Student: The target is a core-binding (CB) domain-containing protein from Actinomycetes.

Target sequence: MSRDDVAAAQGALLRAVLAGADVPPGFDPEVVRVEAAALLGKRRRIVRDIDPETADALGDRFAELFAEYARGNPRRSGSRFREDAAAFAEWAVEHGHLPRARRRWWRKER

Starting nanobody, numbered sequentially: QVQLVESGGGLVQPGRSLRLSCAASGYTSRIGLMAWYRQAPGKQRELVASITYRGDTEYADSVKGRFTISRDNGKNTVYLQMNSLKPEDTAVYYCNVFPTDYWGQGTQVTVSS

Here is the predicted structure of the unmutated complex.
């Protein structure tokens, strides 16, 4: 296997794990599924820890809604978790799960 | 009513250390992400380090291994230990909490022979 073949296989594996793409040949689908679930769980916990107010406002729906957001918004190379948390909060507002005007402690204007 | 008070800046020689502090007050809920940013003259403000409520950290590449962010959740205070300071670390340092976009006065760090 050439270095180019290894790089291509690594890229396909990352897409399967991070974005739910097809599992590439030579990889166990069950292992990939477990890794994808673990990465989603880590991403969700970090976003909750960055923005517990949003997570608390969504309550029991937070895990399900975050999973929905993540399916359409895979992590990008070089992105920061603060950006992910901000994007999720905005996504939740856009989809009607949070009120836009009710985050008072961060408002600047009178 | 949210207030962020930075302190601990100063003038130091290259290779020395400083410890910055930022106390947050006026919050009615748990403070999530706390962060340090810096802005040098003529440059864009950049993230230096951040720390979540549970202690997960992120660092700019330029400070990894030299700076350490920490927090005391009982005091709503975030710290930045800056070791092996270089002239390029010269900047005004600001603390920030998610999702606020308030930028207080900051604290000046100057590293010069």
């Amino acid at each position: 296997m050439s270095r180019d073949d290894v790089a291509a296989a690594q890229g396909a594996l990352l897409r399967a794990v991070l974005a739910g793409a097809d599992v590439p040949p030579g990889f166990d689908p069950e292992v990939v599924r477990v890794e994808a679930a673990a990465l989603l769980g880590k991403r969700r916990r970090i976003v909750r820890d960055i923005d517990p107010e949003t997570a608390d406002a969504l309550g029991d729906r937070f895990a399900e809604l975050f999973a929905e957001y993540a399916r359409g918004n895979p992590r990008r190379s070089g992105s920061r978790f603060r950006e992910d948390a901000a994007a999720f909060a905005e996504w939740a507002v856009e989809h009607g799960h949070l009120p836009r005007a009710r985050r008072r402690w961060w408002r600047k204007e009178r | 009513q949210v207030q962020l008070v930075e302190s601990g800046g100063g003038l130091v020689q290259p290779g020395r250390s400083l410890r910055l502090s930022c106390a947050a007050s006026g919050y009615t809920s748990r403070i999530g992400l706390m962060a340090w940013y810096r802005q040098a003259p003529g440059k864009q403000r950049e993230l230096v380090a951040s720390i979540t409520y549970r202690g997960d950290t992120e660092y700019a590449d330029s400070v990894k291994g030299r700076f350490t962010i920490s927090r005391d959740n009982g005091k709503n205070t975030v710290y930045l230990q800056m070791n092996s300071l270089k002239p390029e670390d010269t900047a005004v340092y600001y603390c920030n909490v998610f999702p606020t976009d308030y930028w207080g006065q900051g604290t000046q760090v100057t590293v010069s022979s």

Every structure and outcome here reflects a computed view of the interface, not a laboratory measurement.

What do the binder mutations T52R and P99G do in the first trial?

Tutor: Together they are predicted to weaken binding, so the starting design remains the running best. Binder T52 in CDR2 rests against target D49, while P99 in CDR3 has no steady partner. The variant cannot be placed with confidence. Arginine's bulk or glycine's flexibility could be responsible.

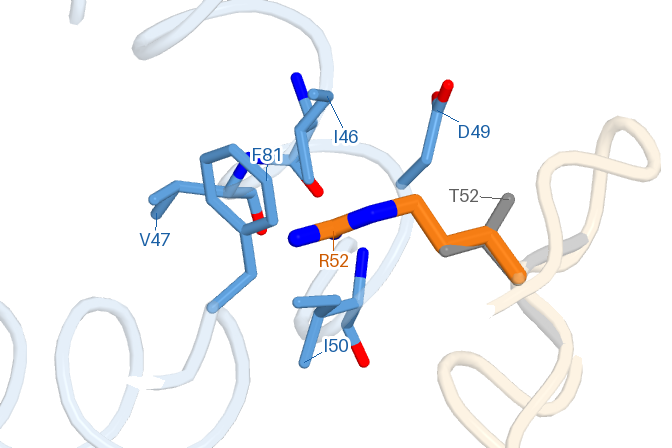
T52R is overlaid on the earlier pose, with the old side chain gray, the new one orange, and target residues including D49, I50 and F81 blue. Dashes in these pictures mark polar contacts in a single prediction; the text goes by what most predictions agree on, which may be fewer bonds.

Student: What about T52S with F98Y?

Tutor: The pair is predicted to be tolerated, without a gain. Serine still lies against target D49. In CDR3, tyrosine keeps phenylalanine's contacts with target I50, D51, R82 and A86, loses A85, and hydrogen-bonds to the A86 backbone. These conservative swaps seem to do much the same job, and neither is kept.

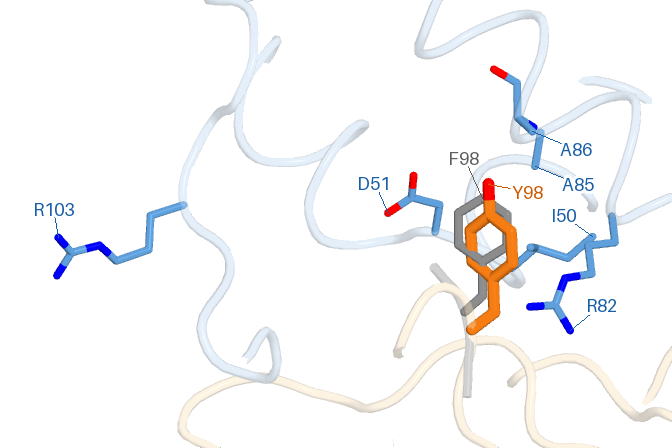
F98Y is shown with target I50, D51, R82, A85 and A86.

Student: And L33M in CDR1?

Tutor: Predicted binding is essentially unchanged. Like leucine, methionine nestles against target I50 and R82 and makes a backbone hydrogen bond with I50. Either hydrophobic side chain appears to fit, and leucine stays.

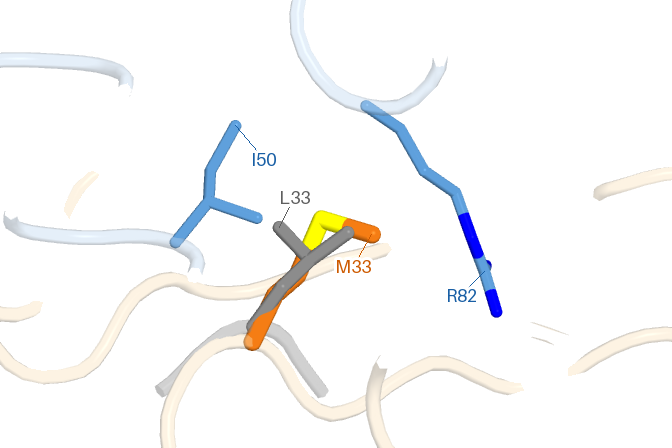
L33M is shown beside target I50 and R82.

Student: What happens with S29F?

Tutor: It is predicted to strengthen binding, and this design becomes the running best. The CDR1 serine only grazes target E53, and phenylalanine has no steady partner, so the benefit looks indirect. The pose shifts: binder R30 gives up target P52 and D56 for a salt bridge and a hydrogen bond to target D49, which also gains a hydrogen bond from binder T52. Binder L33 loses its backbone bond to target I50. The contacts don't explain what drives the shift.

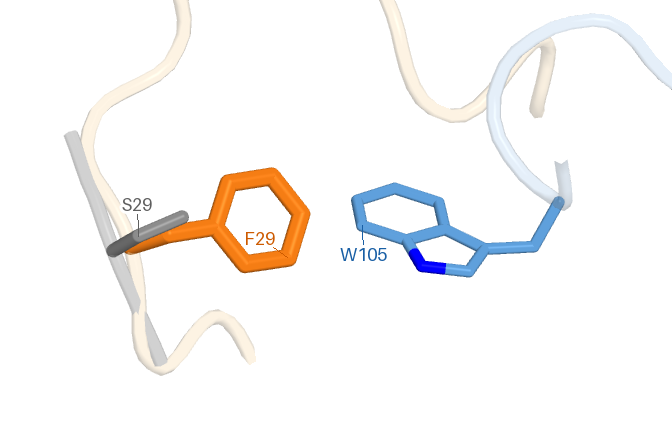
S29F is shown with target W105, the old binder overlaid on the new pose.

Student: With F29 in place, how does P99G fare alone?

Tutor: It is predicted to be severely damaging. Binder P99 now leans on target W105, and with glycine no reliable pose emerges. Proline restricts the backbone, so glycine may leave CDR3 too loose as well as removing that contact.

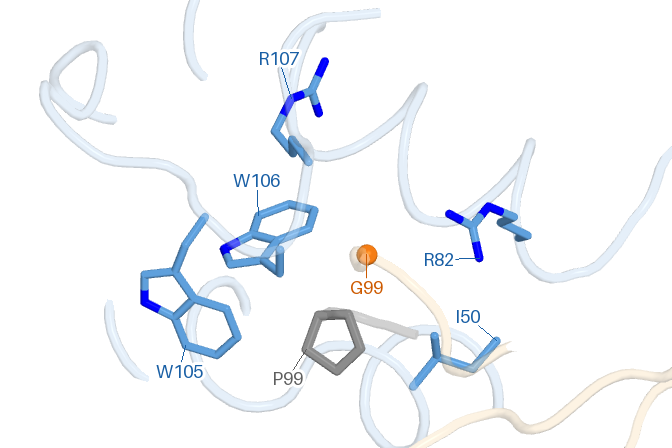
P99G is overlaid on the earlier pose near target I50, W105 and W106.

Student: How about Y53H and V97I?

Tutor: They leave predicted binding about level and aren't carried forward. In CDR2, histidine brushes target D49 just as tyrosine does. In CDR3, isoleucine loses valine's faint touch on target R82. Neither position has much contact to lose.

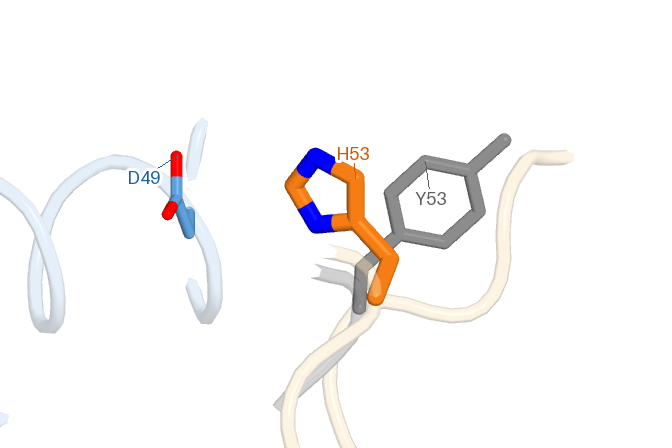
Y53H is shown beside target D49.

Student: What does P99Y do?

Tutor: It makes a far poorer predicted binder. Proline's contact with target W105 gives way to a complex with no dependable arrangement. Since both glycine and tyrosine fare badly, proline's compact shape or backbone constraint probably matters.

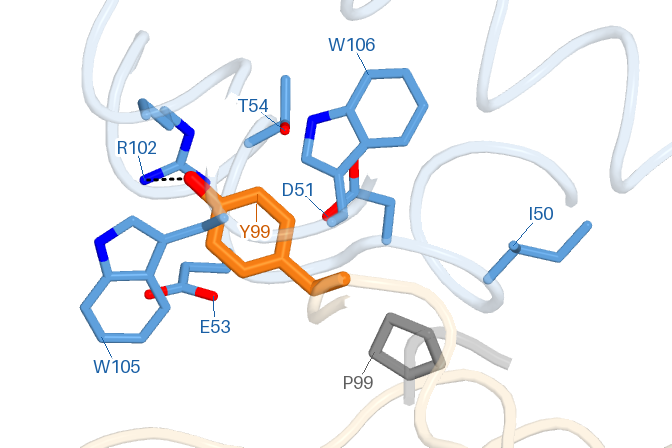
P99Y is shown among target I50, D51, W105 and W106.

Student: And D56V together with D101Q?

Tutor: They are predicted to diminish binding sharply. Binder D56 in CDR2 sits against target I46 and F81, close to the like-charged D49, while binder D101 in CDR3 forms a salt bridge with target R82. With both charges gone, the pose is uncertain. Any relief from repulsion seems outweighed, though neither mutation can be blamed alone.

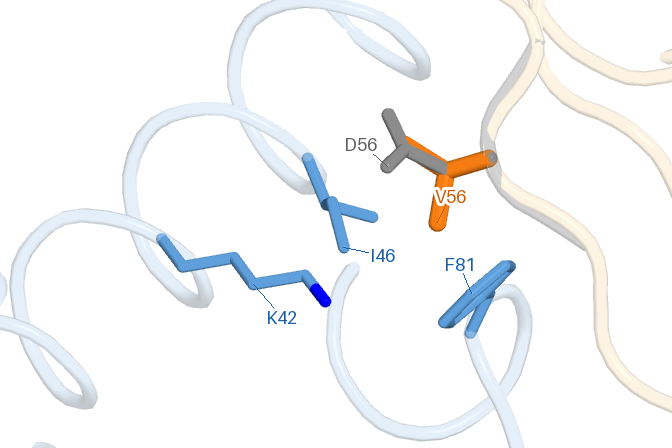
D56V is overlaid on the earlier pose near target K42, I46 and F81.

Student: What comes of R54S with T100P?

Tutor: This pair is predicted to boost binding, and both join F29 in the running best. In CDR2, serine keeps arginine's backbone hydrogen bond to target D49 and replaces its packing with a side-chain hydrogen bond. In CDR3, threonine scarcely reaches target W105, whereas proline settles against both W105 and W106, as proline rings often do with aromatics. Binder D56 also gains a salt bridge to target R45, and binder P99 meets target I50. The credit can't be divided between the mutations.

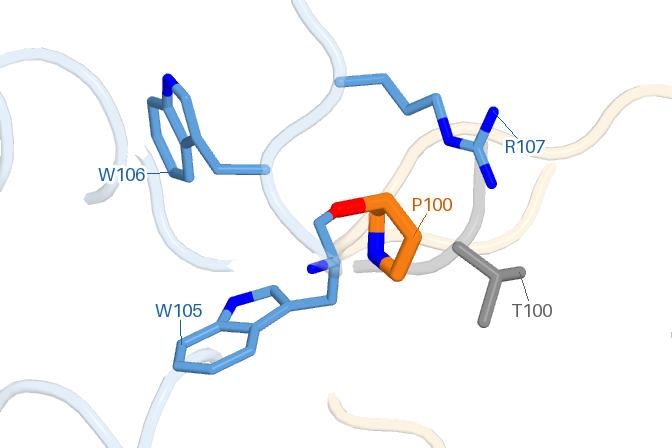
T100P is shown with target W105, W106 and R107.

Student: How do S50W and Y53R, both in CDR2, fare?

Tutor: They are predicted to weaken binding greatly. Glancing contacts become closer ones, with tryptophan against target I46 and F81 and arginine against target D49. But the pose moves, binder R30 loses its bonds to target D49, and binder L33 leaves target R82. The added bulk may disturb the wider fit.

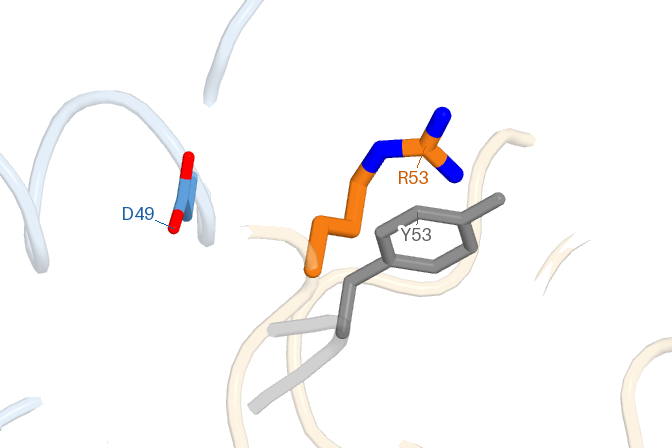
Y53R is shown next to target D49.

Student: What about E58W?

Tutor: The result is a much poorer predicted binder. This CDR2 glutamate lies against target R80 and F81 and hydrogen-bonds to the F81 backbone. Tryptophan touches the same residues, but bonds to the target's S79 backbone instead, and the pose shifts. The glutamate's hydrogen bond may help seat the loop in a way the large ring cannot.

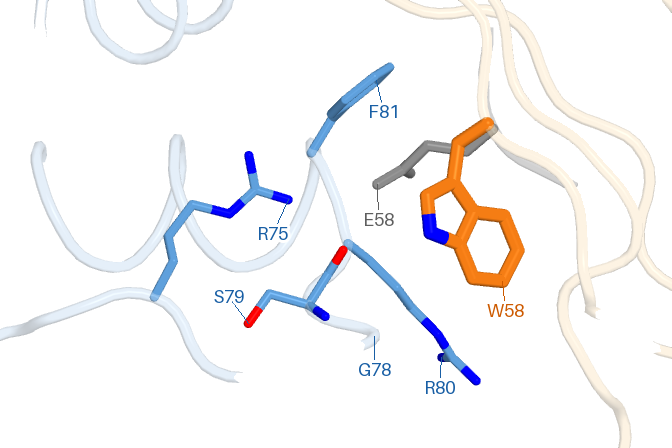
E58W is shown with target S79, R80 and F81.

Student: And Y53R paired with P99A?

Tutor: That combination is predicted to be tolerated, leaving the running best as it is. Arginine turns a faint contact with target D49 into a salt bridge, while alanine touches target W105 in place of proline's I50 and D51. The pose shifts, and binder R30 and L33 lose the same contacts as with S50W and Y53R. Those losses alone therefore don't explain that earlier drop, which casts suspicion on S50W without isolating it.

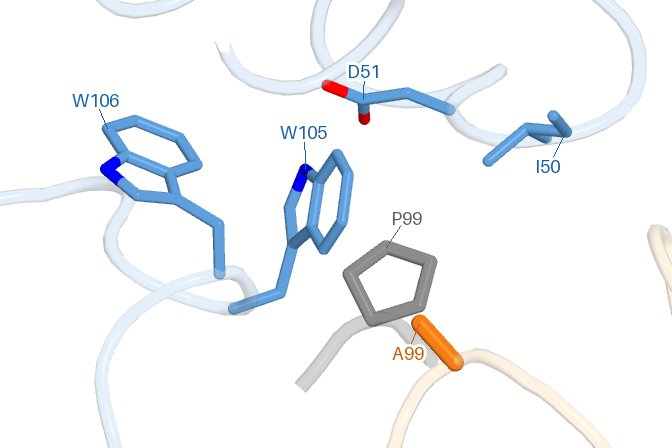
P99A is shown among target I50, D51, W105 and W106.

Student: What does D101E do?

Tutor: Predicted binding holds steady, and aspartate stays. Glutamate preserves the salt bridge to target R82 and adds some packing against it, but the extra length brings no evident benefit.

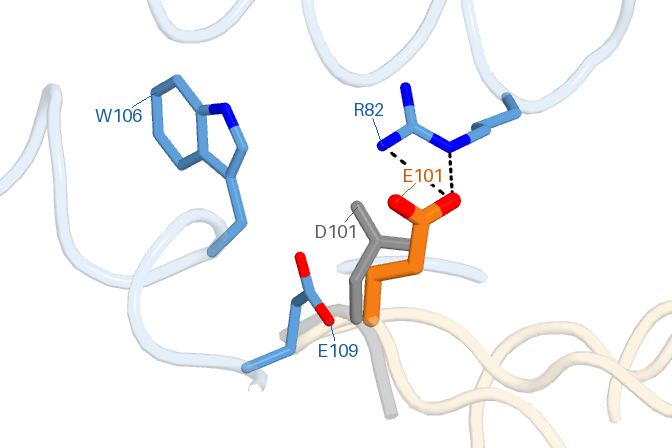
D101E is shown with target R82, W106 and E109.

Student: How about S54K with P100A?

Tutor: They are predicted to diminish binding. Lysine retains the backbone hydrogen bond to target D49 but loses serine's side-chain bond. Alanine only skims target W106, where proline engages both tryptophans, and binder P99 loses target I50. This roughly undoes the contacts gained with R54S and T100P, again without separating the two positions.

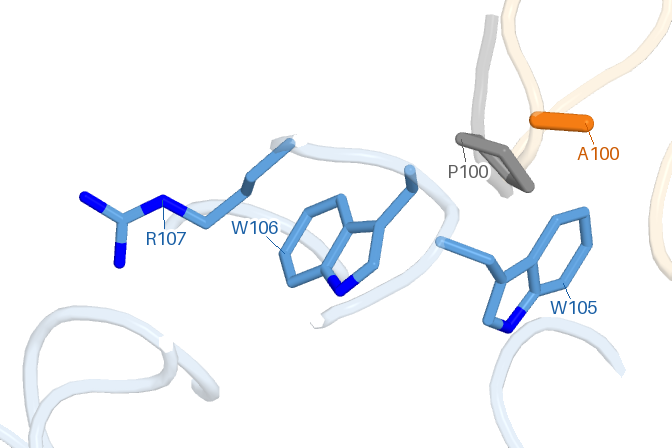
P100A is shown beside target W105, W106 and R107.

Student: What happens with D101A?

Tutor: It is predicted to be tolerated, though it isn't kept. The salt bridge to target R82 disappears, but alanine's backbone bonds to the backbones of target K108 and R110, and it rests against target E109, which also bonds to binder W103. These contacts may compensate, or the bridge may matter little.

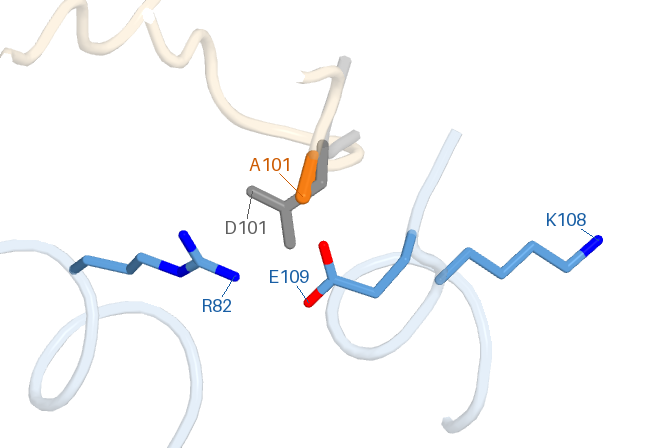
D101A is shown with target R82, K108 and E109.

Student: And Y102K in CDR3?

Tutor: It makes little difference to predicted binding, so tyrosine remains. Tyrosine barely reaches target R107 and lysine finds no lasting partner, which suggests a peripheral position.

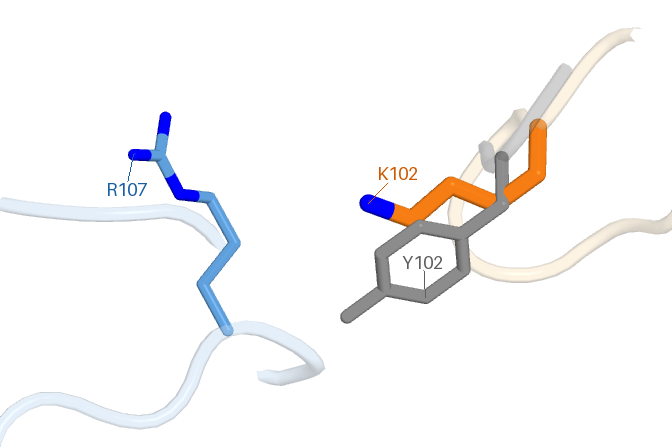
Y102K is shown near target R107.

Student: What about L33E?

Tutor: It is predicted to be highly damaging. Leucine lies against target I50 and R82, and the glutamate variant has no trustworthy pose. Although an acid might seem a natural partner for arginine, the tolerance of methionine suggests that this spot needs nonpolar packing. Burying a charge beside isoleucine is likely costly.

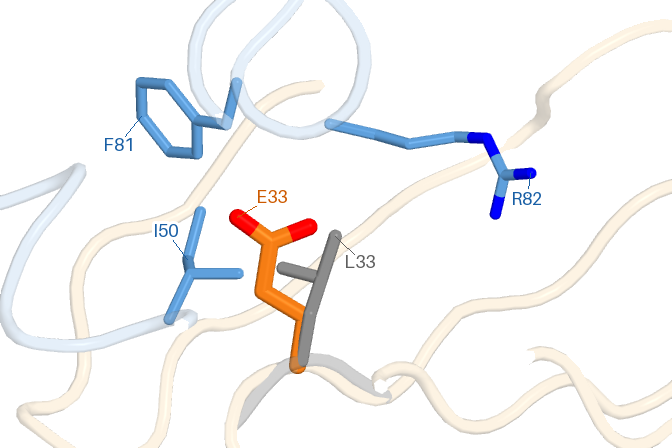
L33E is overlaid on the earlier pose near target I50, F81 and R82.

Student: How do R30F and S54I fare together?

Tutor: Binding is predicted to weaken drastically. Binder R30 makes a salt bridge with target D49, bonds to its backbone and touches target P52, while binder S54 hydrogen-bonds to the same aspartate. The variant can't be confidently positioned. Neither hydrophobic side chain can supply those polar bonds, a plausible cause, though their separate effects are unknown.

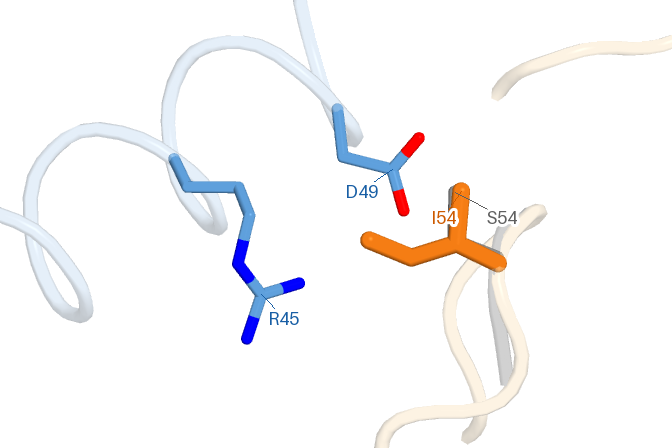
S54I is overlaid on the earlier pose beside target R45 and D49.

Student: And F29W?

Tutor: It is predicted to be neutral, and phenylalanine stays. Neither ring makes steady contact with the target, so the larger one apparently has nothing to add.

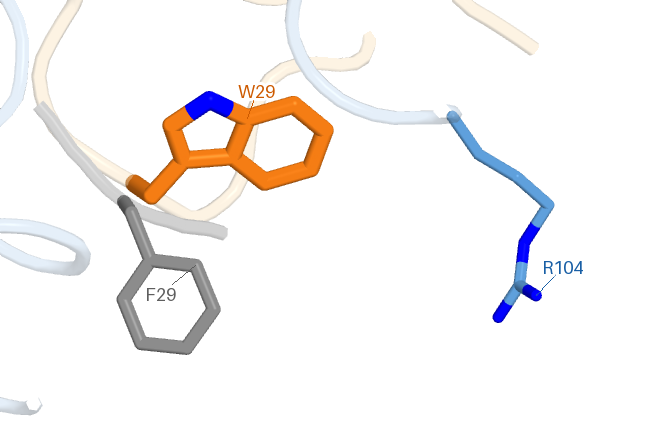
F29W is shown with target R104.

Student: Which design is best overall?

Tutor: The one carrying S29F, R54S and T100P. It is a far better predicted binder than the start, though its modelled interface is only moderately confident.

Its sequence is: QVQLVESGGGLVQPGRSLRLSCAASGYTFRIGLMAWYRQAPGKQRELVASITYSGDTEYADSVKGRFTISRDNGKNTVYLQMNSLKPEDTAVYYCNVFPPDYWGQGTQVTVSS

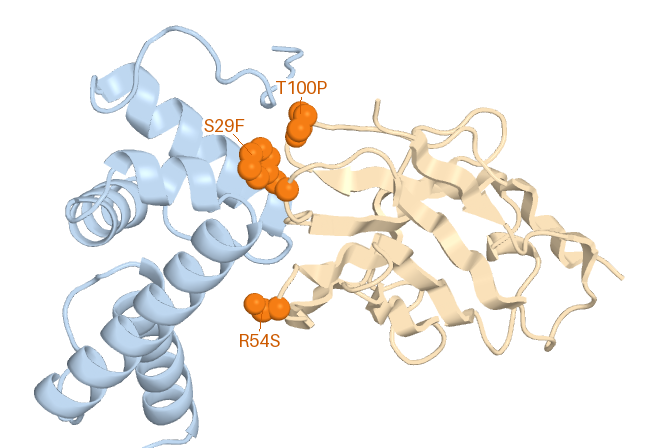
The final complex has the target in pale blue and the binder in pale orange, with the mutated side chains as orange spheres.

Student: So what does this target want from a binder?

Tutor: The predictions favor polar partners around target D49: arginine at binder position 30 and small hydroxyl side chains at 52 and 54. They favor nonpolar packing on target I50 and R82, from leucine or methionine at binder 33 and an aromatic at 98. Compact prolines at binder 99 and 100 suit target I50, W105 and W106, while the binder's acidic D56 and E58 engage target R45, I46, R80 and F81. An aromatic at binder 29 seems to help indirectly, and positions 101 and 102 are more forgiving.

On the binder, the predictions argue against an acid at 33, glycine or tyrosine at 99, and tryptophan at 58. On the weaker evidence of paired mutations, they also discourage bulky residues at 50 or 52, hydrophobic replacements at 30, 54 or 56, and giving up S54 and P100 together.